Interviewer: The target is a DUF1795 domain-containing protein from Chlamydiia: MKIVKIVAIAMTSCTLALTMNACKSESKNEKAAPENASNDAVIKNGKVQYSFKADGRKWKVINDDTQEQMKMTQYILEDEQPETVTELFTVTELTDVNITPAEYFSQFITELQKRYTNAKVESKIISQQTNSLLGEWWINGTSPDNTQHEWIRIIKKGNDIAILRYSTMHADKLEQTRKTWESILNDAKLQ

The starting design is a 65-residue minibinder: DEEEEEEELDEELDDLEDELQALQEYFRKNPRPKNPEARKEYMEARYKFWMLLAMLLVVILKRKQ

Predicted starting complex, target first:
């Protein structure tokens, strides 16, 4: 399988994970996010604001990718490694797009289901307002690597959209996780 | 102008769909890499998958407008 074509054409910044040369300063910014490593601090990432305070654990940036219309930052727990991740927090900011939260969520689930051919993607809208949606989705696959539960918050302000996603492979703590991460996601803001 | 923009979005959509399909095939063949280098490569591909999906959604939703 060849992935290089895709990285070279559509995602120049995705090549960052493979080459690291042109984007080493961005990697510094990922590590420099420790000024907000305190669980009590509000993180300001572009126009998106959020806090890990309710989770109580330390998180670190593993990817911070900036495109013309899209900024995506991904976090894992400080004591995990990229290759053994069980929980992932992803913050995406889209600029100059005219997309409602409901349109984004509906299409997101549609495209996700196309990629999970051996499992059913189930979803639920937890709450919805004109410019904000909190939802969840999950799968139960045929292997542990395909078991996933996620909460997603989509916020629109003007022509900008923030998407905040918390994913976990831990099925045994979902009720504790729901209370914590719905709180974190509901407190997030798009300025 | 509008027809030309629509053709550009269709081409971009096709390219992104091809990239995502290639990643799907890769994940199907490599669901649990055992050696550390293969596992690192696998996780980097997983992170890229979410980036490409986000780009795809932008293209799809612009195309519908």
């Amino acid at each position: 399988m060849k992935i290089v074509k895709i990285v070279a054409i559509a995602m120049t910044s995705c090549t960052l994970a493979l080459t690291m040369n042109a984007c080493k300063s961005e990697s510094k910014n990922e590590k420099a996010a420790p000024e907000n490593a305190s669980n009590d601090a509000v993180i300001k990432n572009g126009k998106v604001q959020y806090s890990f305070k309710a989770d109580g654990r330390k998180w670190k940036v593993i990817n911070d990718d900036t495109q013309e219309q899209m900024k995506m930052t991904q976090y894992i727990l400080e004591d995990e490694q990229p290759e053994t991740v069980t929980e992932l927090f992803t913050v995406t900011e889209l600029t100059d797009v005219n997309i409602t939260p409901a349109e984004y969520f509906s299409q997101f689930i549609t495209e996700l289901q196309k990629r999970y051919t051996n499992a059913k993607v189930e979803s639920k809208i937890i709450s919805q307002q004109t410019n904000s949606l909190l939802g969840e989705w999950w799968i139960n696959g045929t292997s542990p690597d395909n078991t996933q539960h996620e909460w997603i918050r989509i916020i629109k302000k003007g022509n900008d959209i923030a998407i905040l996603r918390y994913s976990t492979m831990h099925a045994d703590k979902l009720e504790q996780t729901r209370k914590t991460w719905e709180s974190i996601l509901n407190d997030a803001k798009l300025q | 102008d509008e027809e030309e923009e629509e053709e550009e979005l269709d081409e971009e959509l096709d390219d992104l769909e091809d990239e995502l399909q290639a990643l799907q095939e890769y994940f199907r063949k490599n669901p649990r890499p055992k050696n550390p280098e293969a596992r690192k490569e696998y996780m980097e591909a997983r992170y890229k998958f979410w980036m490409l999906l986000a780009m795809l959604l932008v293209v799809i939703l612009k195309r519908k407008q």

Where do they meet?

Designer: The binder's second helix lies along a target helix bearing Y104, Q107, F108, E111 and R115, and across strands bearing I62, M70, M72 and Q74. Its first helix also reaches the target's R115. Every structure and effect here is computed, with no laboratory measurement behind it. Each round alters the best binder so far, the parent.

Interviewer: The binder's terminal Q65 hydrogen-bonds to the backbone of target N98. How does binding shift, if at all, with Q65T?

Designer: It is predicted to shift downward, so the parent stays. Threonine keeps no stable contact, probably because it is too short to reach that backbone.

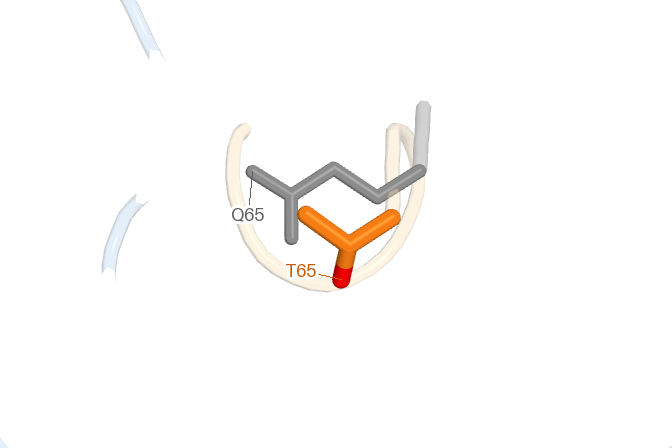
Q65T has no target residue near enough to draw; close-ups show the old side chain in gray, the new in orange and target residues in blue. Only one of the repeated predictions is pictured each time, with dashes for its possible hydrogen bonds; a bond that most other predictions lack is treated as absent in the text.

Interviewer: E25, on the binder's first helix, has no lasting partner. Which direction does binding move with E25A?

Designer: Nowhere; the prediction stays about flat, and the substitution is not kept. Alanine is also unengaged, and a new hydrogen bond from binder Q24 to the backbone of target R115 brings no evident benefit.

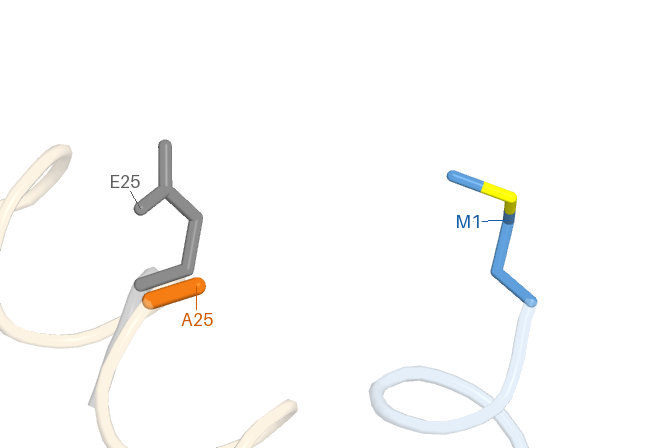
E25A is shown with target M1.

Interviewer: On the binder's second helix, Y47 rests against target I62, Q74 and L88 and hydrogen-bonds to the P82 backbone. Binder L57 meets target Y104, Q107, F108 and E111. Tighter or looser after Y47D+L57S?

Designer: Far looser, by prediction. The variant cannot be placed reliably, so its contacts are unknown. Small polar side chains plausibly give up too much buried surface, though the blame cannot be divided.

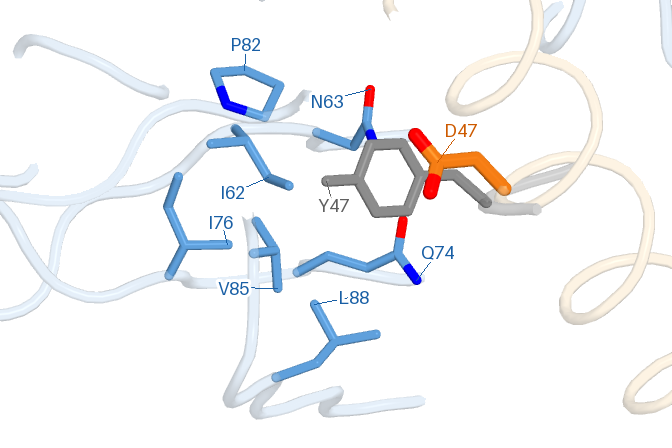
Y47D is overlaid on the parent's pose, with target I62, Q74, P82 and L88.

Interviewer: Y47F+K64P changes that tyrosine again, along with binder K64, which hydrogen-bonds to target Q107. How would you characterise the impact on the bound state?

Designer: The modelled bound state is greatly destabilised, again with no trustworthy placement. Phenylalanine lacks the hydroxyl, while proline removes the lysine's amine and may disturb the helix end. Either could be responsible.

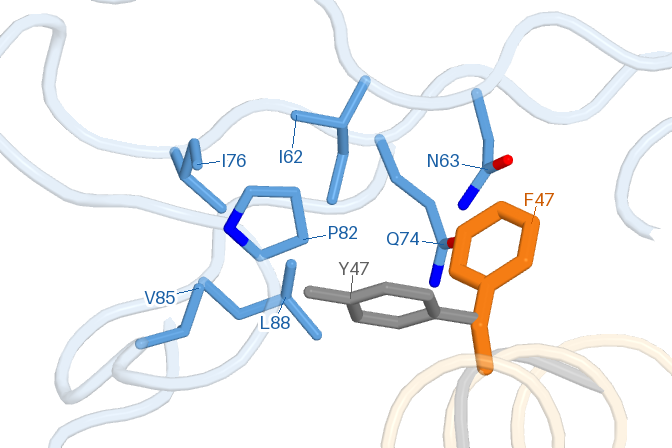
Y47F is overlaid on the parent's pose, with target I62, Q74, P82 and L88.

Interviewer: Binder E17 forms a salt bridge with target R115 but sits near the like-charged E111. Binder L53 touches target F108 and E111. What's the binding outcome of E17K+L53F?

Designer: A predicted reduction. The binder moves, and its F53 adds target L112 to the old contacts, while K17 holds on to nothing. Losing the salt bridge may outweigh the extra packing, but the larger ring could also be at fault.

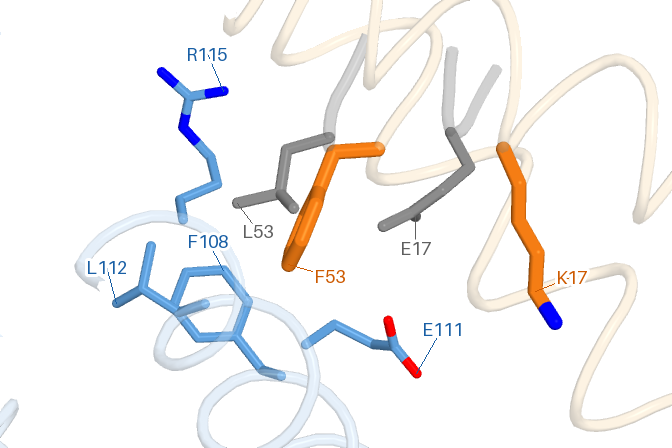
E17K+L53F is shown with target F108, E111, L112 and R115.

Interviewer: L13, on the binder's first helix, makes no persistent contact. I need something at least as good as the parent. Does L13E clear that bar?

Designer: Yes, it is predicted to surpass it, and becomes the new parent. Glutamate finds no steady partner either. The pose changes, and binder L56 loses touch with target E111. These contacts don't explain the gain.

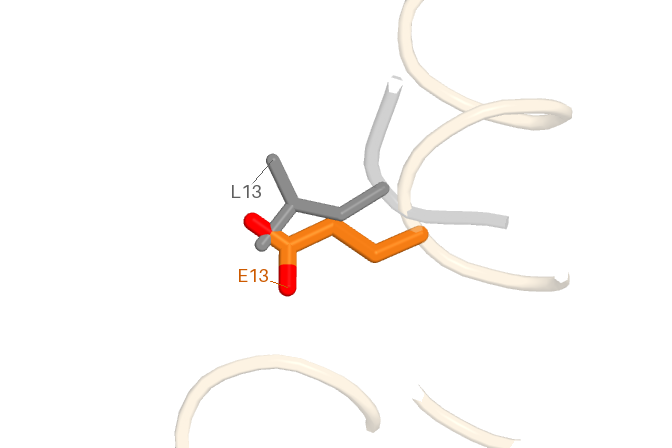
L13E is shown with no target residue close enough to draw.

Interviewer: In this parent, binder M51 lies against target D65, M70 and M72, and binder L57 still meets Y104, Q107, F108 and E111. How does binding shift with M51I+L57M?

Designer: Downward, in the prediction. I51 only grazes its neighbours, and M57 loses target E111. As the binder resettles, its Y47 trades target N63 and D65 for I62 and P82. Branched isoleucine may lack methionine's reach across the strands, though neither substitution is isolated.

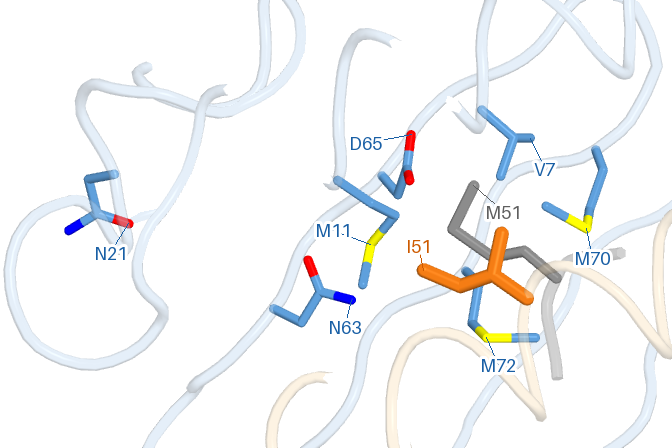
M51I is shown with target residues including D65, M70 and M72.

Interviewer: The binder's loop residue R32 forms a salt bridge with target D145. Its Y47 now sits against target N63, D65, M72 and Q74, hydrogen-bonding to D65 and the M72 backbone. Which way does binding move with R32Y+Y47S?

Designer: Downward, as computed. Y32 touches target D145 without pairing charges, and S47 hydrogen-bonds to target N63 and Q74. Those contacts probably fail to replace the salt bridge, the aromatic packing, or both.

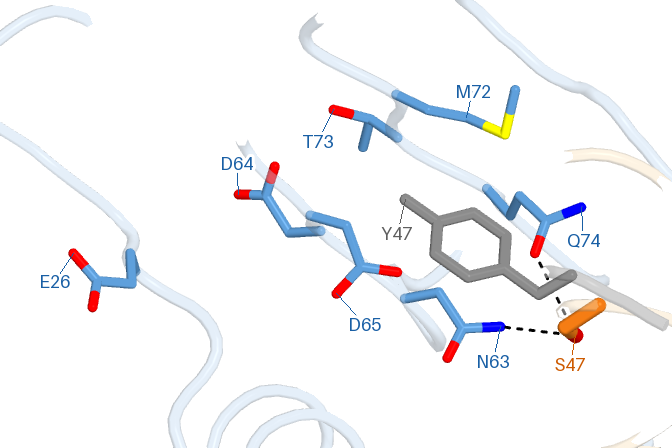
Y47S is shown with target residues including N63, D65, M72 and Q74.

Interviewer: Near the end of the second helix, binder K64 still hydrogen-bonds to target Q107. Tighter or looser after K64D?

Designer: Much looser, the prediction says. Aspartate makes no lasting contact, the pose changes, and binder Y47 loses its hydrogen bond to target D65. Lysine's long hydrogen-bond donor may secure this end of the helix in a way a short acid cannot.

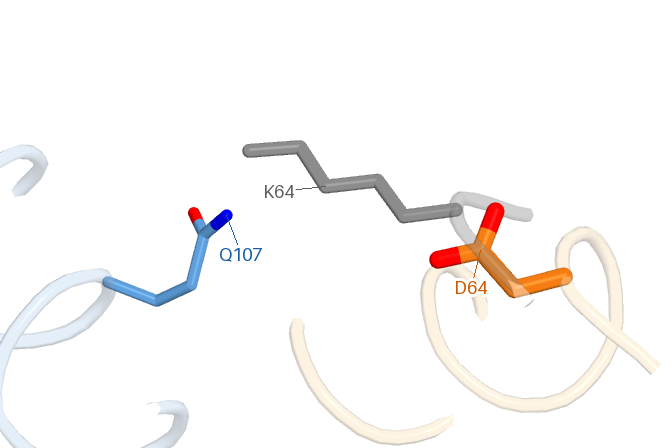
K64D is shown with target Q107.

Interviewer: At that helix's other end, binder R39 leans on target E83. What does R39K do to the bound state?

Designer: Its predicted stability is essentially unaltered, so the parent stays. The binder moves, but lysine still leans on E83, suggesting that either long, positive side chain serves.

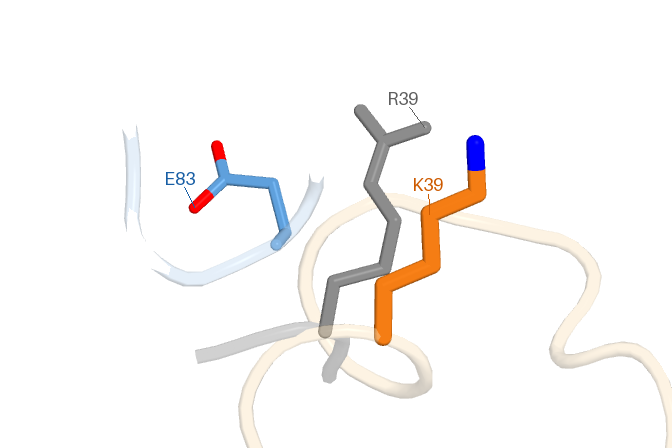
R39K is shown with target E83.

Interviewer: Binder W50 nestles against target F108, L112 and R165. What's the outcome of W50Q?

Designer: No meaningful shift in predicted binding, and tryptophan stays. In an adjusted pose, glutamine touches target M72 and hydrogen-bonds to Q74 and T90. Polar contacts with the strands may compensate for the lost ring.

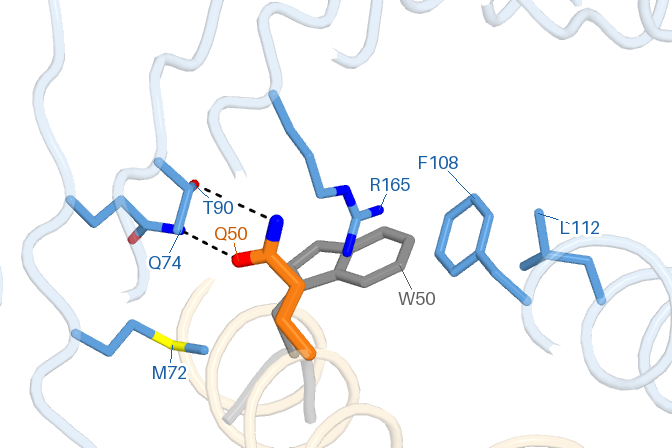
W50Q is shown with target M72, Q74, T90, F108, L112 and R165.

Interviewer: Binder Q24 rests on target R115, and binder Q65 bonds to the target's N98 backbone. Does Q24Y+Q65E at least match the parent?

Designer: No, it is predicted to fall far short. Y24 contacts target R115 and Y116, while E65 only brushes target D96. The binder shifts, losing its E17 salt bridge to R115 and its Y47 hydrogen bond to D65. Those losses may contribute, but either substitution could cause them.

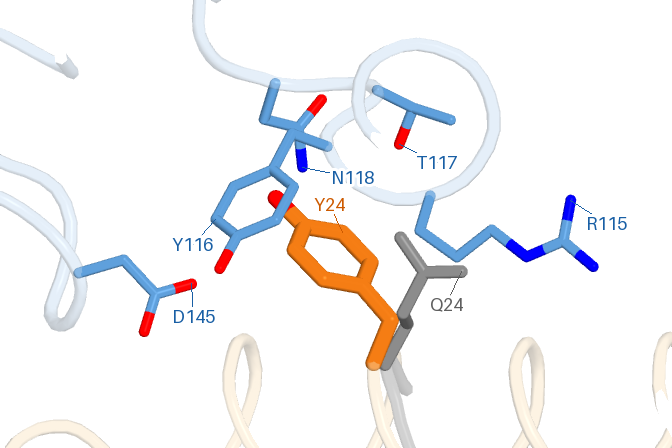
Q24Y is shown near target R115 and Y116, with the old binder overlaid on the new pose.

Interviewer: Y26, on the binder's first helix, has no regular contact with the target. Does binding shift with Y26T?

Designer: Not appreciably in the prediction, and the parent stands. Threonine is equally unengaged, so the ring seems to add little to the interface.

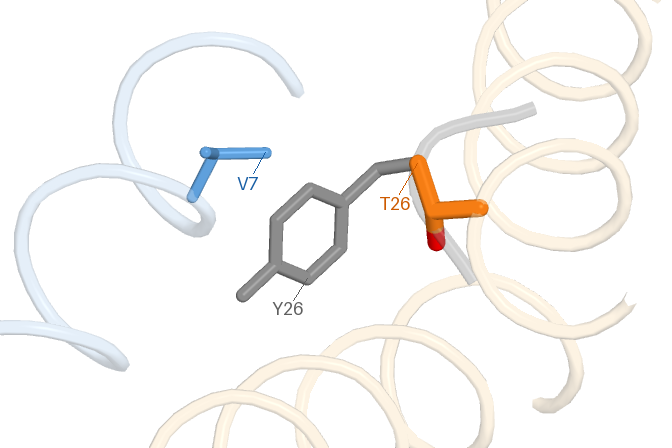
Y26T is shown with target V7.

Interviewer: Binder E41, on the second helix, also lacks a steady partner. Which direction does binding take with E41V?

Designer: It stays about flat, as modelled, so glutamate remains. Valine finds no partner either, and a hydrophobic group presumably earns nothing without a surface to cover.

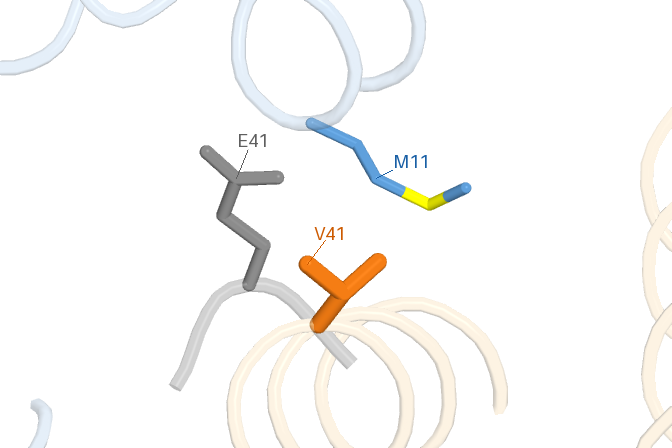
E41V is shown with target M11.

Interviewer: Back to binder L57, set against target Y104, Q107, F108 and E111. Tighter or looser after L57V?

Designer: Tighter, by prediction, and it joins L13E in the parent. Valine keeps the same partners. Binder L53 gains contact with target E111 and binder V58 with target I99, although binder L61 loses Y104. A more compact hydrophobic side chain may let its neighbours settle closer.

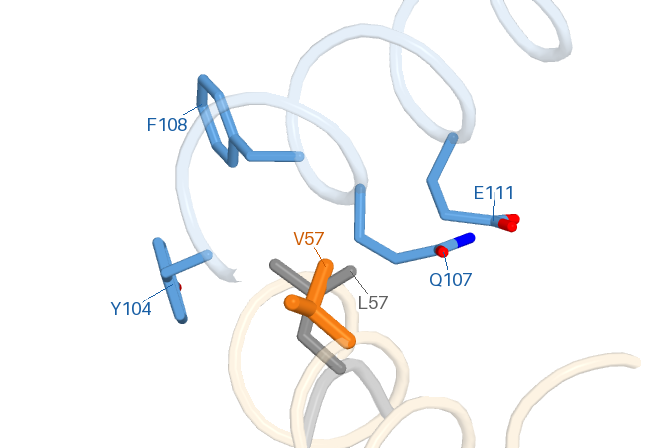
L57V is shown with target Y104, Q107, F108 and E111.

Interviewer: L20, on the binder's first helix, lies against target R115. How does L20E affect the bound state?

Designer: It is strongly destabilised in the prediction. The new glutamate sits near the target's negative E111. Target R115 loses both its salt bridge with binder E17 and its backbone hydrogen bond with binder Q24. Repulsion and lost hydrophobic packing probably upset this patch, despite the positive charge nearby.

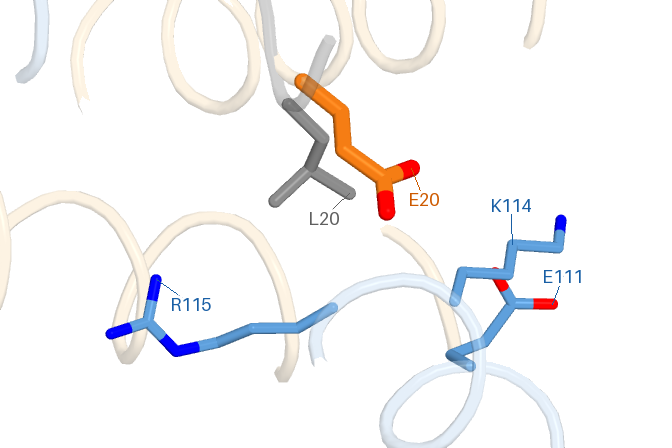
L20E is shown with target E111, K114 and R115.

Interviewer: In the parent, Q24 touches target R115 and bonds to its backbone, while binder M43 only skims target P82 and V85. What's the binding outcome of Q24D+M43F?

Designer: A predicted improvement, and both are carried forward. D24 forms a salt bridge with target R115, and F43 fits against target I62, I76, P82, V85 and L88. Binder P36 also gains target E83, and binder F49 gains L112. Charge pairing and a better-filled hydrophobic patch are both plausible reasons, and this round cannot separate them.

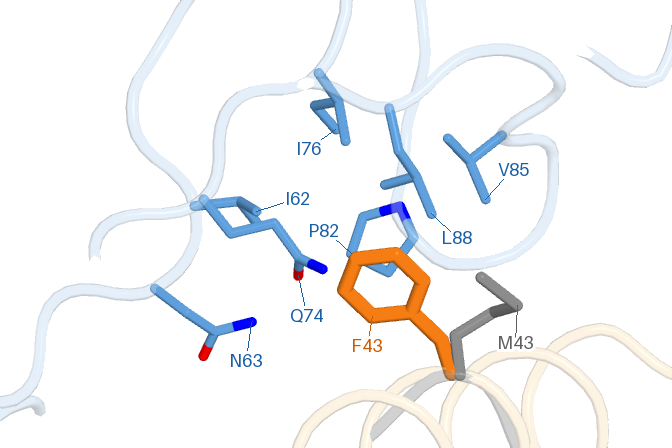
M43F is shown with target residues including I62, I76, P82, V85 and L88.

Interviewer: Which design is best overall?

Designer: L13E+Q24D+M43F+L57V, which has a confidently modelled interface and is predicted to bind far better than the start: DEEEEEEELDEEEDDLEDELQALDEYFRKNPRPKNPEARKEYFEARYKFWMLLAMLVVVILKRKQ

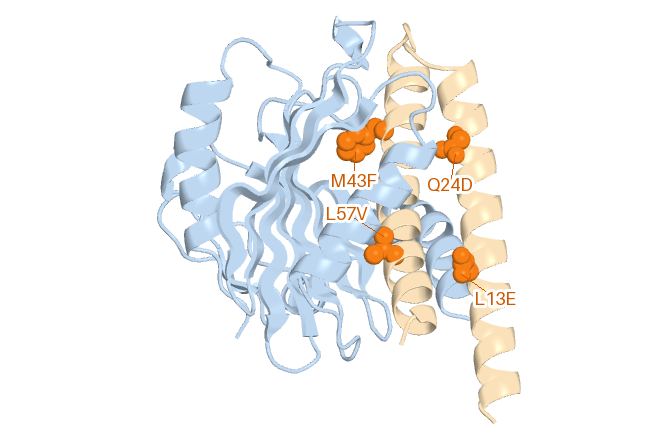
The final complex shows the target in pale blue and the binder in pale orange, with side chains that differ from the start as orange spheres.

Interviewer: What does this target want from a binder?

Designer: The predictions favor a largely hydrophobic face on the binder's second helix. That means compact valine at 57 against target Y104 and F108, phenylalanine at 43 in the patch around I76 and V85, and tyrosine at 47 and methionine at 51 over D65 and M72. The evidence for 43, 47 and 51 comes only from paired substitutions. Position 50 accepts tryptophan or glutamine, and 39 arginine or lysine. At the binder's tip, they favor the long hydrogen-bonding K64 and Q65, reaching target Q107 and N98.

Around target R115, they favor acids at binder positions 17 and 24, again judged from pairs, with leucine between them at 20. Glutamate at 13 helps for no evident reason, while the changes at 25, 26 and 41 matter little. They argue against an acid at 20 or 64, a shorter side chain at 65 and, less certainly, replacing the tyrosine at 47.